Designing a nanobody against a LAGLIDADG endonuclease

A helical protein surface that mixes hydrocarbon side chains with charged and polar groups poses a double problem. A binder must cover the greasy parts closely, yet offer a new partner to each polar group that it takes away from water. The site considered here is of this kind, and it belongs to a LAGLIDADG DNA endonuclease family protein from Actinomycetes. All structures and binding changes described are predictions of a computational model, not experimental observations.

The target sequence is: MNVPDARSLTSVQSAWLAGILDGEGCFDMTHSSPRLRVKMSDHDVVLRAAELMNARVHIEPPRQQHHKPCMVAQVHGDDAVAVMRAVLPHLGARRTAKVTEIILAHSNRQARRASRHLKAA

The starting nanobody (VHH) is: EVQLVESGGGLVQPGGSLRLSCTASGMIFNILIMGWYRQAPGNQRELAATIASRDVTIYADSVKGRFTISRDKNTVYLQMNSLKPEDTAVYYCHLIRDISPTSYSDYWGQGTQVTVSS

In silico complex, binder last:
């Protein structure tokens, strides 16, 4: 597919995405793998975020019969870190600290994997 | 090519202070994160302090309140006060730069020795 990956985002795209993620994003580590997730009932907003993130999307059924279902976009691993690096300059302080911790933890994990590879050789 | 040049290490008595500096040379744009890691003999390298966008800082619990990280352009500083023997380690400057899909990589300094001993 010819969808741009997060590492090629323009400054305007990164700032817009950062604004959405500051408000609606969840940044965490799942089983030592970075994860970035956004969930909203405004499907057009989630679809645009997913396009910028190169993320998979899915629909979650509503918890109550009168509610609009939410759409979820998420990415994992290296793809999540690529988005995190692209938005980092535009995030608020709390999210900047969290995302920085995730980026550093991921970098350390990759360095440890490389070290194991050299030992096995 | 980016090179990191560290300085400011040395031997100091407990309770003393040192200021580490690290200057990134070369054509450097879009620095996301700068920081300091340390490694004592027999231990894994650990984060001491890091500074990110808009001067958001993160410190290891073991140094919080005693160390202060700051930056000025391409230079990052670590002011280390109230030094303890447990702070003895090689301190490595670390930089993350976002240039292109293939250049989102870490840069590390050669390390500078800090020794806290009577």
């Amino acid at each position: 597919m010819n969808v741009p990956d997060a590492r090629s985002l323009t400054s305007v795209q990164s700032a817009w995405l950062a604004g959405i993620l500051d408000g609606e994003g969840c940044f965490d580590m799942t089983h030592s793998s970075p994860r970035l997730r956004v969930k909203m009932s405004d499907h057009d907003v989630v679809l645009r975020a997913a396009e910028l993130m190169n993320a998979r999307v899915h629909i979650e059924p509503p918890r109550q019969q009168h509610h609009k279902p939410c759409m979820v976009a998420q990415v994992h691993g290296d793809d999540a870190v690529a988005v995190m690096r692209a938005v980092l300059p535009h995030l608020g302080a709390r999210r900047t600290a969290k995302v920085t911790e995730i980026i550093l933890a991921h970098s350390n994990r990759q360095a440890r994997r490389a070290s194991r590879h050299l030992k096995a050789a | 090519e980016v090179q990191l040049v560290e300085s400011g290490g040395g031997l100091v008595q407990p309770g003393g202070s040192l200021r580490l500096s690290c200057t990134a040379s070369g054509m450097i744009f879009n620095i996301l994160i700068m920081g300091w890691y340390r490694q004592a003999p027999g231990n894994q390298r650990e984060l001491a302090a890091t500074i990110a966008s808009r001067d958001v800082t993160i410190y290891a619990d073991s140094v919080k309140g005693r160390f202060t990280i700051s930056r000025d352009k391409n230079t990052v500083y670590l002011q280390m006060n109230s030094l303890k023997p447990e702070d003895t380690a090689v301190y490595y400057c670390h930089l993350i730069r976002d240039i292109s899909p293939t250049s989102y990589s870490d840069y590390w300094g050669q390390g500078t020795q800090v020794t806290v001993s009577s």

Residues are numbered sequentially along each chain, not by an antibody scheme. At the start, the binder's CDR1 lies against target Arg85, Leu88, Thr100 and Ile103, its CDR2 follows the helix from Ala93 to Leu104, and its CDR3 reaches Arg7, Arg85 and Ser107. Each round mutates the parent sequence, meaning the best design so far, and is judged against it.

Round 1 makes A52P in CDR2, and the variant is predicted to bind far better. Binder Ala52 rests against target Thr100, whereas proline covers Thr96 as well. In CDR3, binder Tyr104 gains packing and a hydrogen bond with target His106, and Asp98 settles against target Arg85. Proline adds nonpolar surface and restricts the backbone, so it may both fill space and hold the loop in a useful shape. A52P enters the parent sequence.

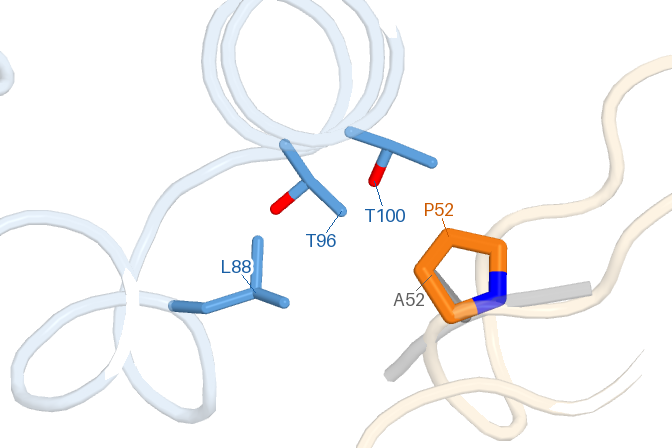
A52P beside target Leu88, Thr96 and Thr100, with the old side chain in gray, the new one in orange and target residues in blue. Here and below, any dashes link polar atoms that lie close in one sampled model; some don't hold up in repeat predictions, and the text doesn't count them.

Round 2 tries the neighboring mutation S53V, which is predicted to be tolerated, with no clear gain. Binder Ser53 has no consistent partner, and valine only grazes target Pro89 and Thr96, probably burying too little surface to matter. Binder Ile33 picks up target Leu104, while Tyr104 loses its contacts with target His106 and the Ser107 backbone. The parent keeps serine.

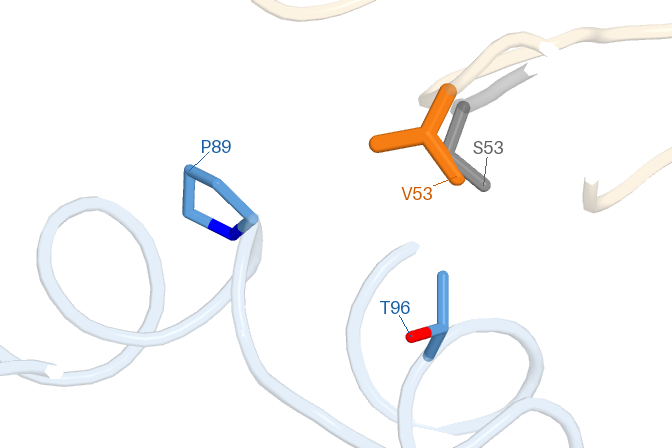
S53V with target Pro89 and Thr96.

In round 3, D98N in CDR3 is expected to reduce affinity sharply. Binder Asp98 forms a salt bridge with target Arg85. Asparagine has nearly the same shape and still hydrogen bonds to the arginine, but it carries no charge. The backbone hydrogen bonds from binder Ser100 and Pro101 to Arg85 also disappear, suggesting that the carboxylate both attracts the arginine and positions it for the rest of the loop. Asp98 stays.

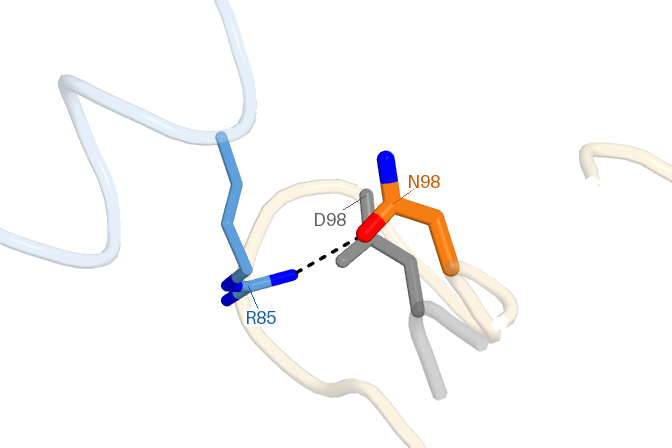
D98N with target Arg85.

Round 4 introduces T50F in CDR2, and it scores far below the parent. Binder Thr50 makes only glancing contact with target Thr100 and Leu104. With phenylalanine the complex cannot be modelled reliably, so there are no new contacts to interpret. The ring may simply be too large, since a light contact need not mean there is room to spare.

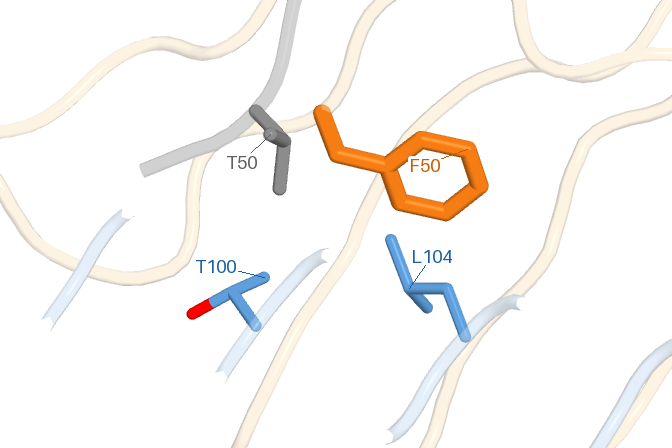
T50F with target Thr100 and Leu104.

Round 5 tests Y104W in CDR3, giving a much poorer predicted binder. Binder Tyr104 lies against target Arg85, His106 and Ser107, and hydrogen bonds to His106 and the Ser107 backbone. The tryptophan variant has no dependable binding geometry. A plausible reading is that the bulkier indole, which lacks a hydroxyl, cannot reproduce tyrosine's combination of fit and polarity.

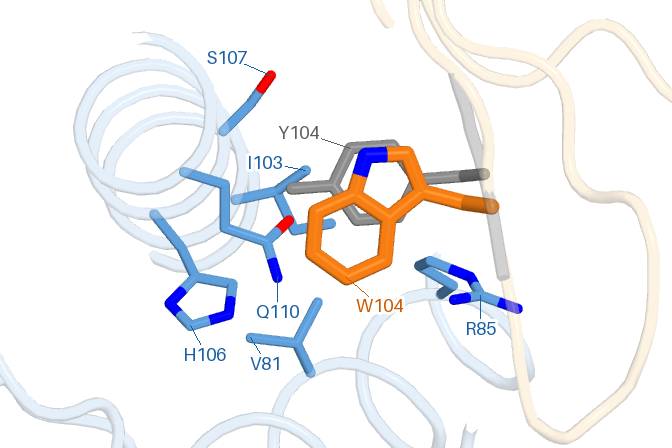
Y104W among target Val81, Arg85, Ile103, His106, Ser107 and Gln110.

The mutation in round 6, S100R in CDR3, is predicted to be strongly damaging. Binder Ser100 hydrogen bonds to target Arg85 through its backbone. Arginine instead reaches target Ser14 and the backbone of Leu9, while hydrogen bonds are lost between binder Pro101 and target Arg85 and between binder Tyr104 and target His106. The new bonds apparently do not repay the disturbance to the loop, and the mutation is dropped.

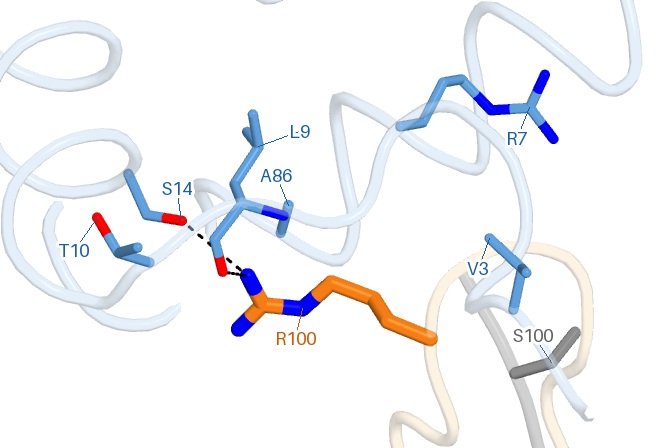
S100R with target Val3, Arg7, Leu9, Thr10, Ser14 and Ala86.

Round 7 returns to CDR2 with V56F, which is predicted to bind far worse. Binder Val56 sits against target Ala93 and Thr96. Phenylalanine keeps these neighbors and adds Gly92, but target Arg85 loses its packing with binder Asp98 and its hydrogen bond to the Pro101 backbone. A large ring at the start of this helix may shift the whole binder enough to loosen CDR3.

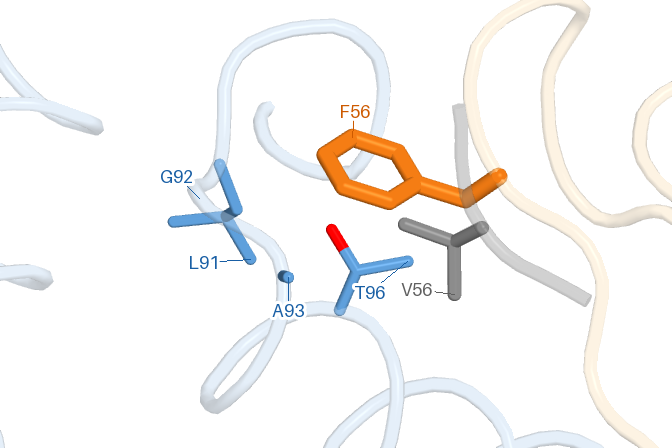
V56F with target Leu91, Gly92, Ala93 and Thr96.

In round 8, S103I in CDR3 scores far below the parent. Binder Ser103 offers a backbone hydrogen bond to target Arg85, and the isoleucine variant cannot be placed on the target with confidence. Isoleucine has the same backbone atoms, but its branched side chain may disfavor the loop shape that presents them.

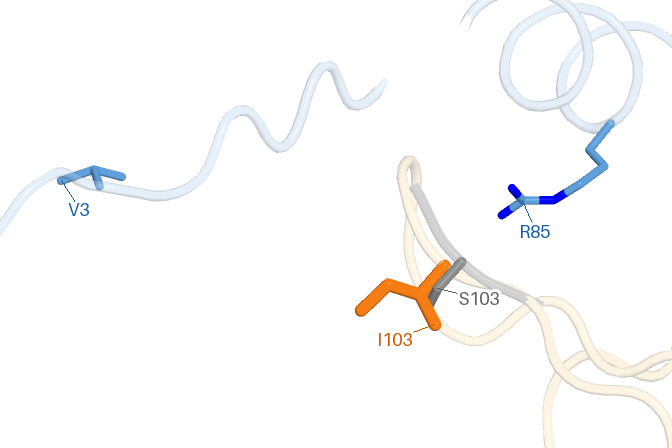
S103I with target Val3 and Arg85.

Round 9 makes I58H in CDR2, and a large loss of affinity is expected. Binder Ile58 covers target Ala97 and Thr100, whose methyl groups suit an aliphatic partner. Histidine is flat and polar, so it is probably a poor match for this patch, although the modelled complex is too uncertain to confirm that.

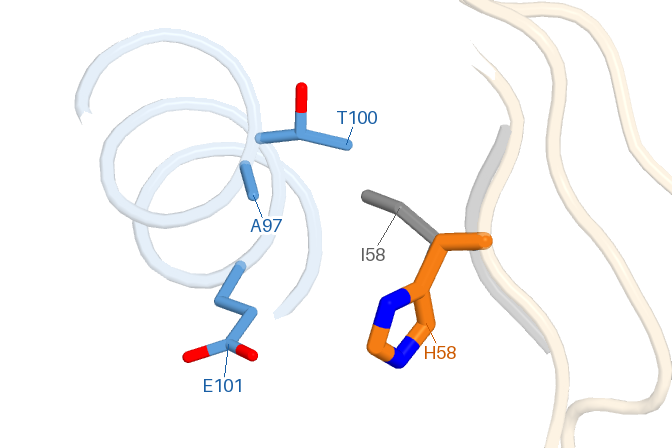
I58H, with the variant laid onto the earlier design's pose, near target Ala97, Thr100 and Glu101.

Round 10 tries S103N, which is also predicted to be very damaging. The backbone hydrogen bond from binder Ser103 to target Arg85 gives way to a marginal contact, and added packing between binder Ile33 and target Leu104 does not compensate. Since polar and nonpolar replacements both fare poorly, the small size of serine is likely what matters. The parent still carries only A52P.

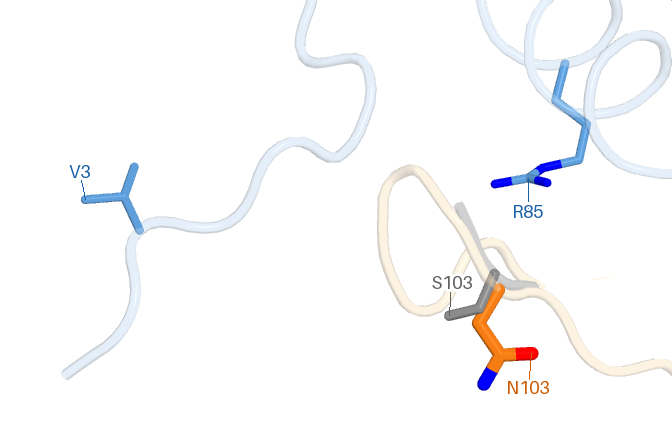
S103N with target Val3 and Arg85.

Round 11 introduces R54N in CDR2, and it is predicted to be advantageous. Binder Arg54 hydrogen bonds to the backbone of target Leu91 in the starting design, but has no stable contact in the present parent. Asparagine bonds to the backbones of target Leu88 and Leu91, bonds to Thr96, and rests against Pro89. Its short amide seems well matched to these polar groups, and it has less flexibility to give up than arginine. Nearby, binder Pro52 trades target Thr100 for Leu88, and Ile33 gains Leu104. Binder Asp98 packs less closely with target Arg85 but keeps the salt bridge. The parent sequence becomes A52P+R54N.

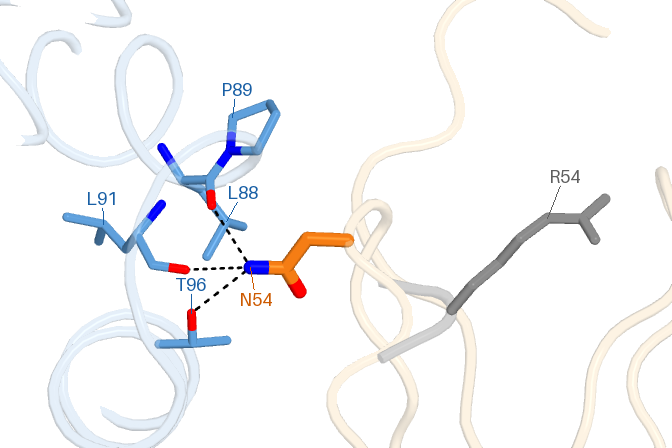
R54N, with the old binder laid onto the new pose, beside target Leu88, Pro89, Leu91 and Thr96.

In round 12, L32F in CDR1 yields a far poorer predicted binder. Leucine and phenylalanine both lie against target Arg85 and Leu88, so the differences appear elsewhere. Binder Asn54 loses its hydrogen bond to the target Leu91 backbone, and Tyr104 loses its bond to target His106 while gaining contact with Val81. The larger ring may act as a wedge that disturbs both of the other loops.

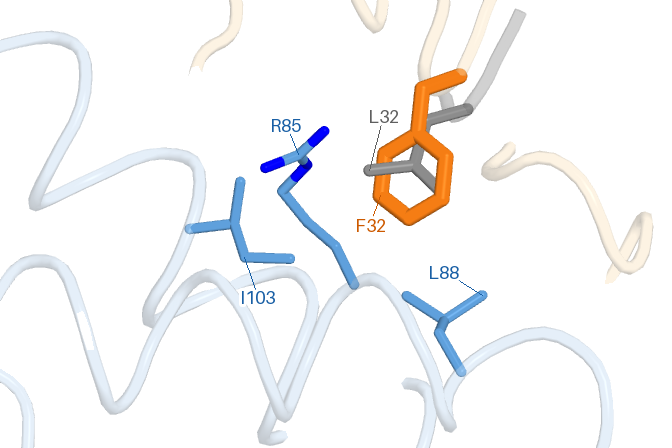
L32F with target Arg85, Leu88 and Ile103.

Round 13 tests Y104F, which is expected to reduce affinity greatly. Phenylalanine keeps tyrosine's packing partners, adds target Val81 and Ile103, and makes a backbone hydrogen bond to Gln110. However, the hydrogen bonds to target His106 and the Ser107 backbone are gone, and binder Leu47 and Pro52 lose packing. Only the hydroxyl has been removed, so it probably helps seat the binder. The lost bonds may not be the whole explanation, since they also vanish with S53V at no evident cost.

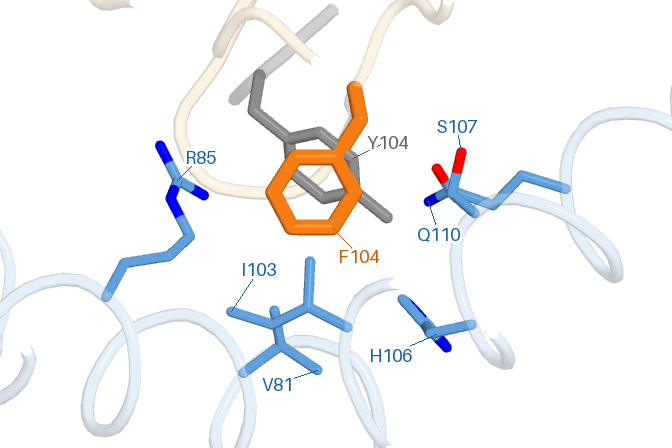
Y104F among target Val81, Arg85, Ile103, His106, Ser107 and Gln110.

Round 14 makes V56I, and it scores about level with the parent. Isoleucine retains target Ala93 and Thr96 and adds Gly92, just as phenylalanine does, but without losses elsewhere. The position seems to accept a little extra aliphatic bulk without rewarding it. Valine is retained.

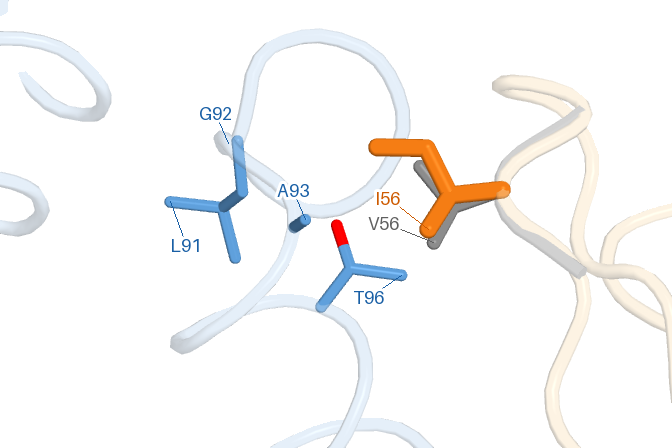
V56I with target Leu91, Gly92, Ala93 and Thr96.

With Y104D in round 15, the nanobody is predicted to bind much worse. Aspartate keeps none of tyrosine's contacts, and target Arg85 loses both its salt bridge with binder Asp98 and its hydrogen bond to the Pro101 backbone. Another negative charge near an arginine might look attractive, but the tyrosine ring probably helps hold that arginine in place, which a short carboxylate fails to do here.

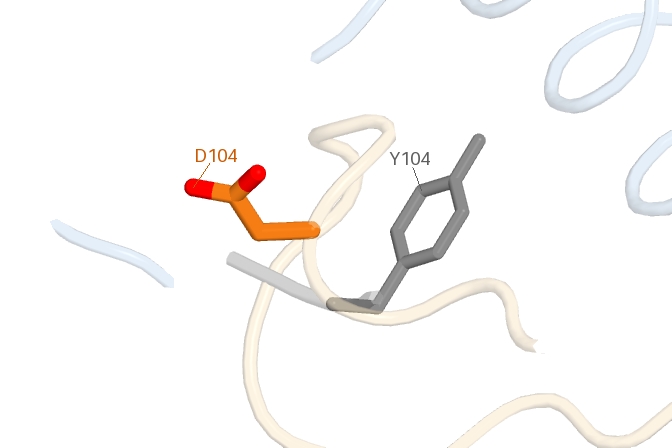
Y104D, with the old binder laid onto the new pose and no target residue close enough to be drawn.

Round 16 applies S100R to the A52P+R54N parent, and it again scores far lower. This time arginine finds no lasting partner, and the backbone bond from this position to target Arg85 is lost. Binder Pro101 gains a backbone bond to target Arg7, but Tyr104 loses its bond to the target Ser107 backbone, and Leu47 and Pro52 give up some packing. In both backgrounds, a long cationic side chain seems ill suited to a loop that wraps around a target arginine.

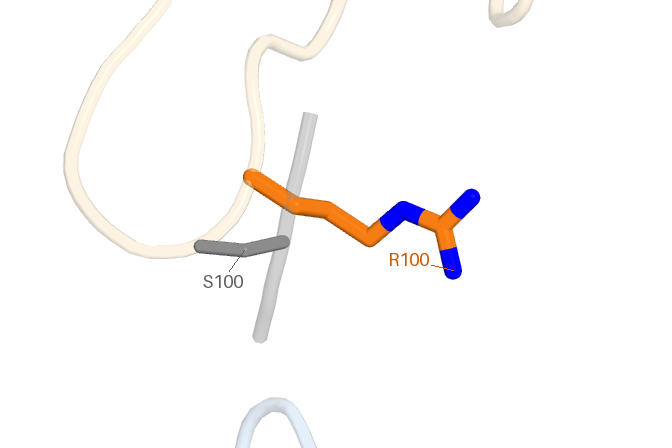
S100R, with no target residue near enough to be drawn.

Round 17 tries N54Y, which is predicted to be severely damaging. Binder Asn54 fits against target Leu88, Pro89, Leu91 and Thr96, whereas the tyrosine variant gives no trustworthy arrangement of the complex. Together with the result for arginine, this suggests that the spot suits a compact hydrogen-bonding group better than a long or bulky one. Asn54 stays.

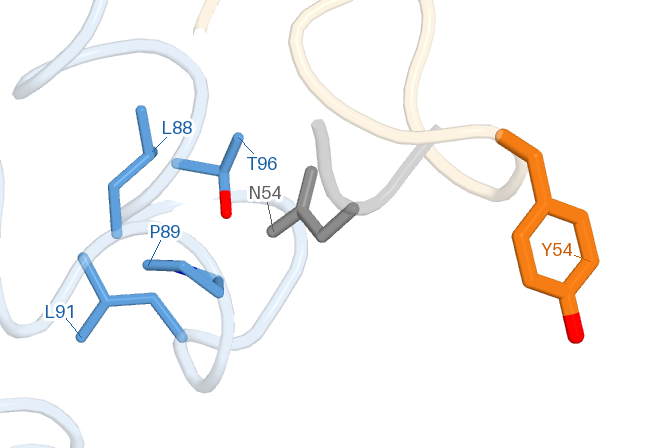
N54Y, with the variant laid onto the earlier design's pose, beside target Leu88, Pro89, Leu91 and Thr96.

The best design overall is A52P+R54N, which has a confidently modelled interface and is predicted to bind far better than the starting nanobody.

Its sequence is: EVQLVESGGGLVQPGGSLRLSCTASGMIFNILIMGWYRQAPGNQRELAATIPSNDVTIYADSVKGRFTISRDKNTVYLQMNSLKPEDTAVYYCHLIRDISPTSYSDYWGQGTQVTVSS

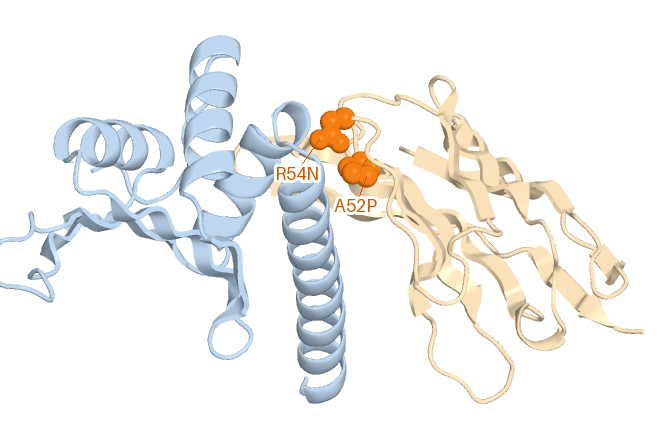
The whole final complex, with the target in pale blue, the binder in pale orange and the side chains changed by A52P+R54N as orange spheres.

The predictions favor a binder that surrounds target Arg85 with complementary groups. In CDR3 this means a negative charge at Asp98, backbone hydrogen bonds from Ser100, Pro101 and Ser103, and small side chains at positions 100 and 103. Binder position 104 is best served by tyrosine, which combines packing against target Arg85 with hydrogen bonds to His106 and the Ser107 backbone. In CDR2, the favored choices are a rigid proline at 52 and a short amide at 54 that can reach target Thr96 and the backbones of Leu88 and Leu91. Moderately sized aliphatic residues at binder positions 32, 33, 56 and 58 cover the nonpolar faces of the helices.

The same predictions argue against aromatic rings at binder positions 32, 50, 54, 56 and 58, against neutralizing Asp98, and against enlarging the CDR3 serines. Valine at 53 and isoleucine at 56 are tolerated but bring no expected gain. On this surface, a new contact is worth having only if the network around target Arg85 survives it.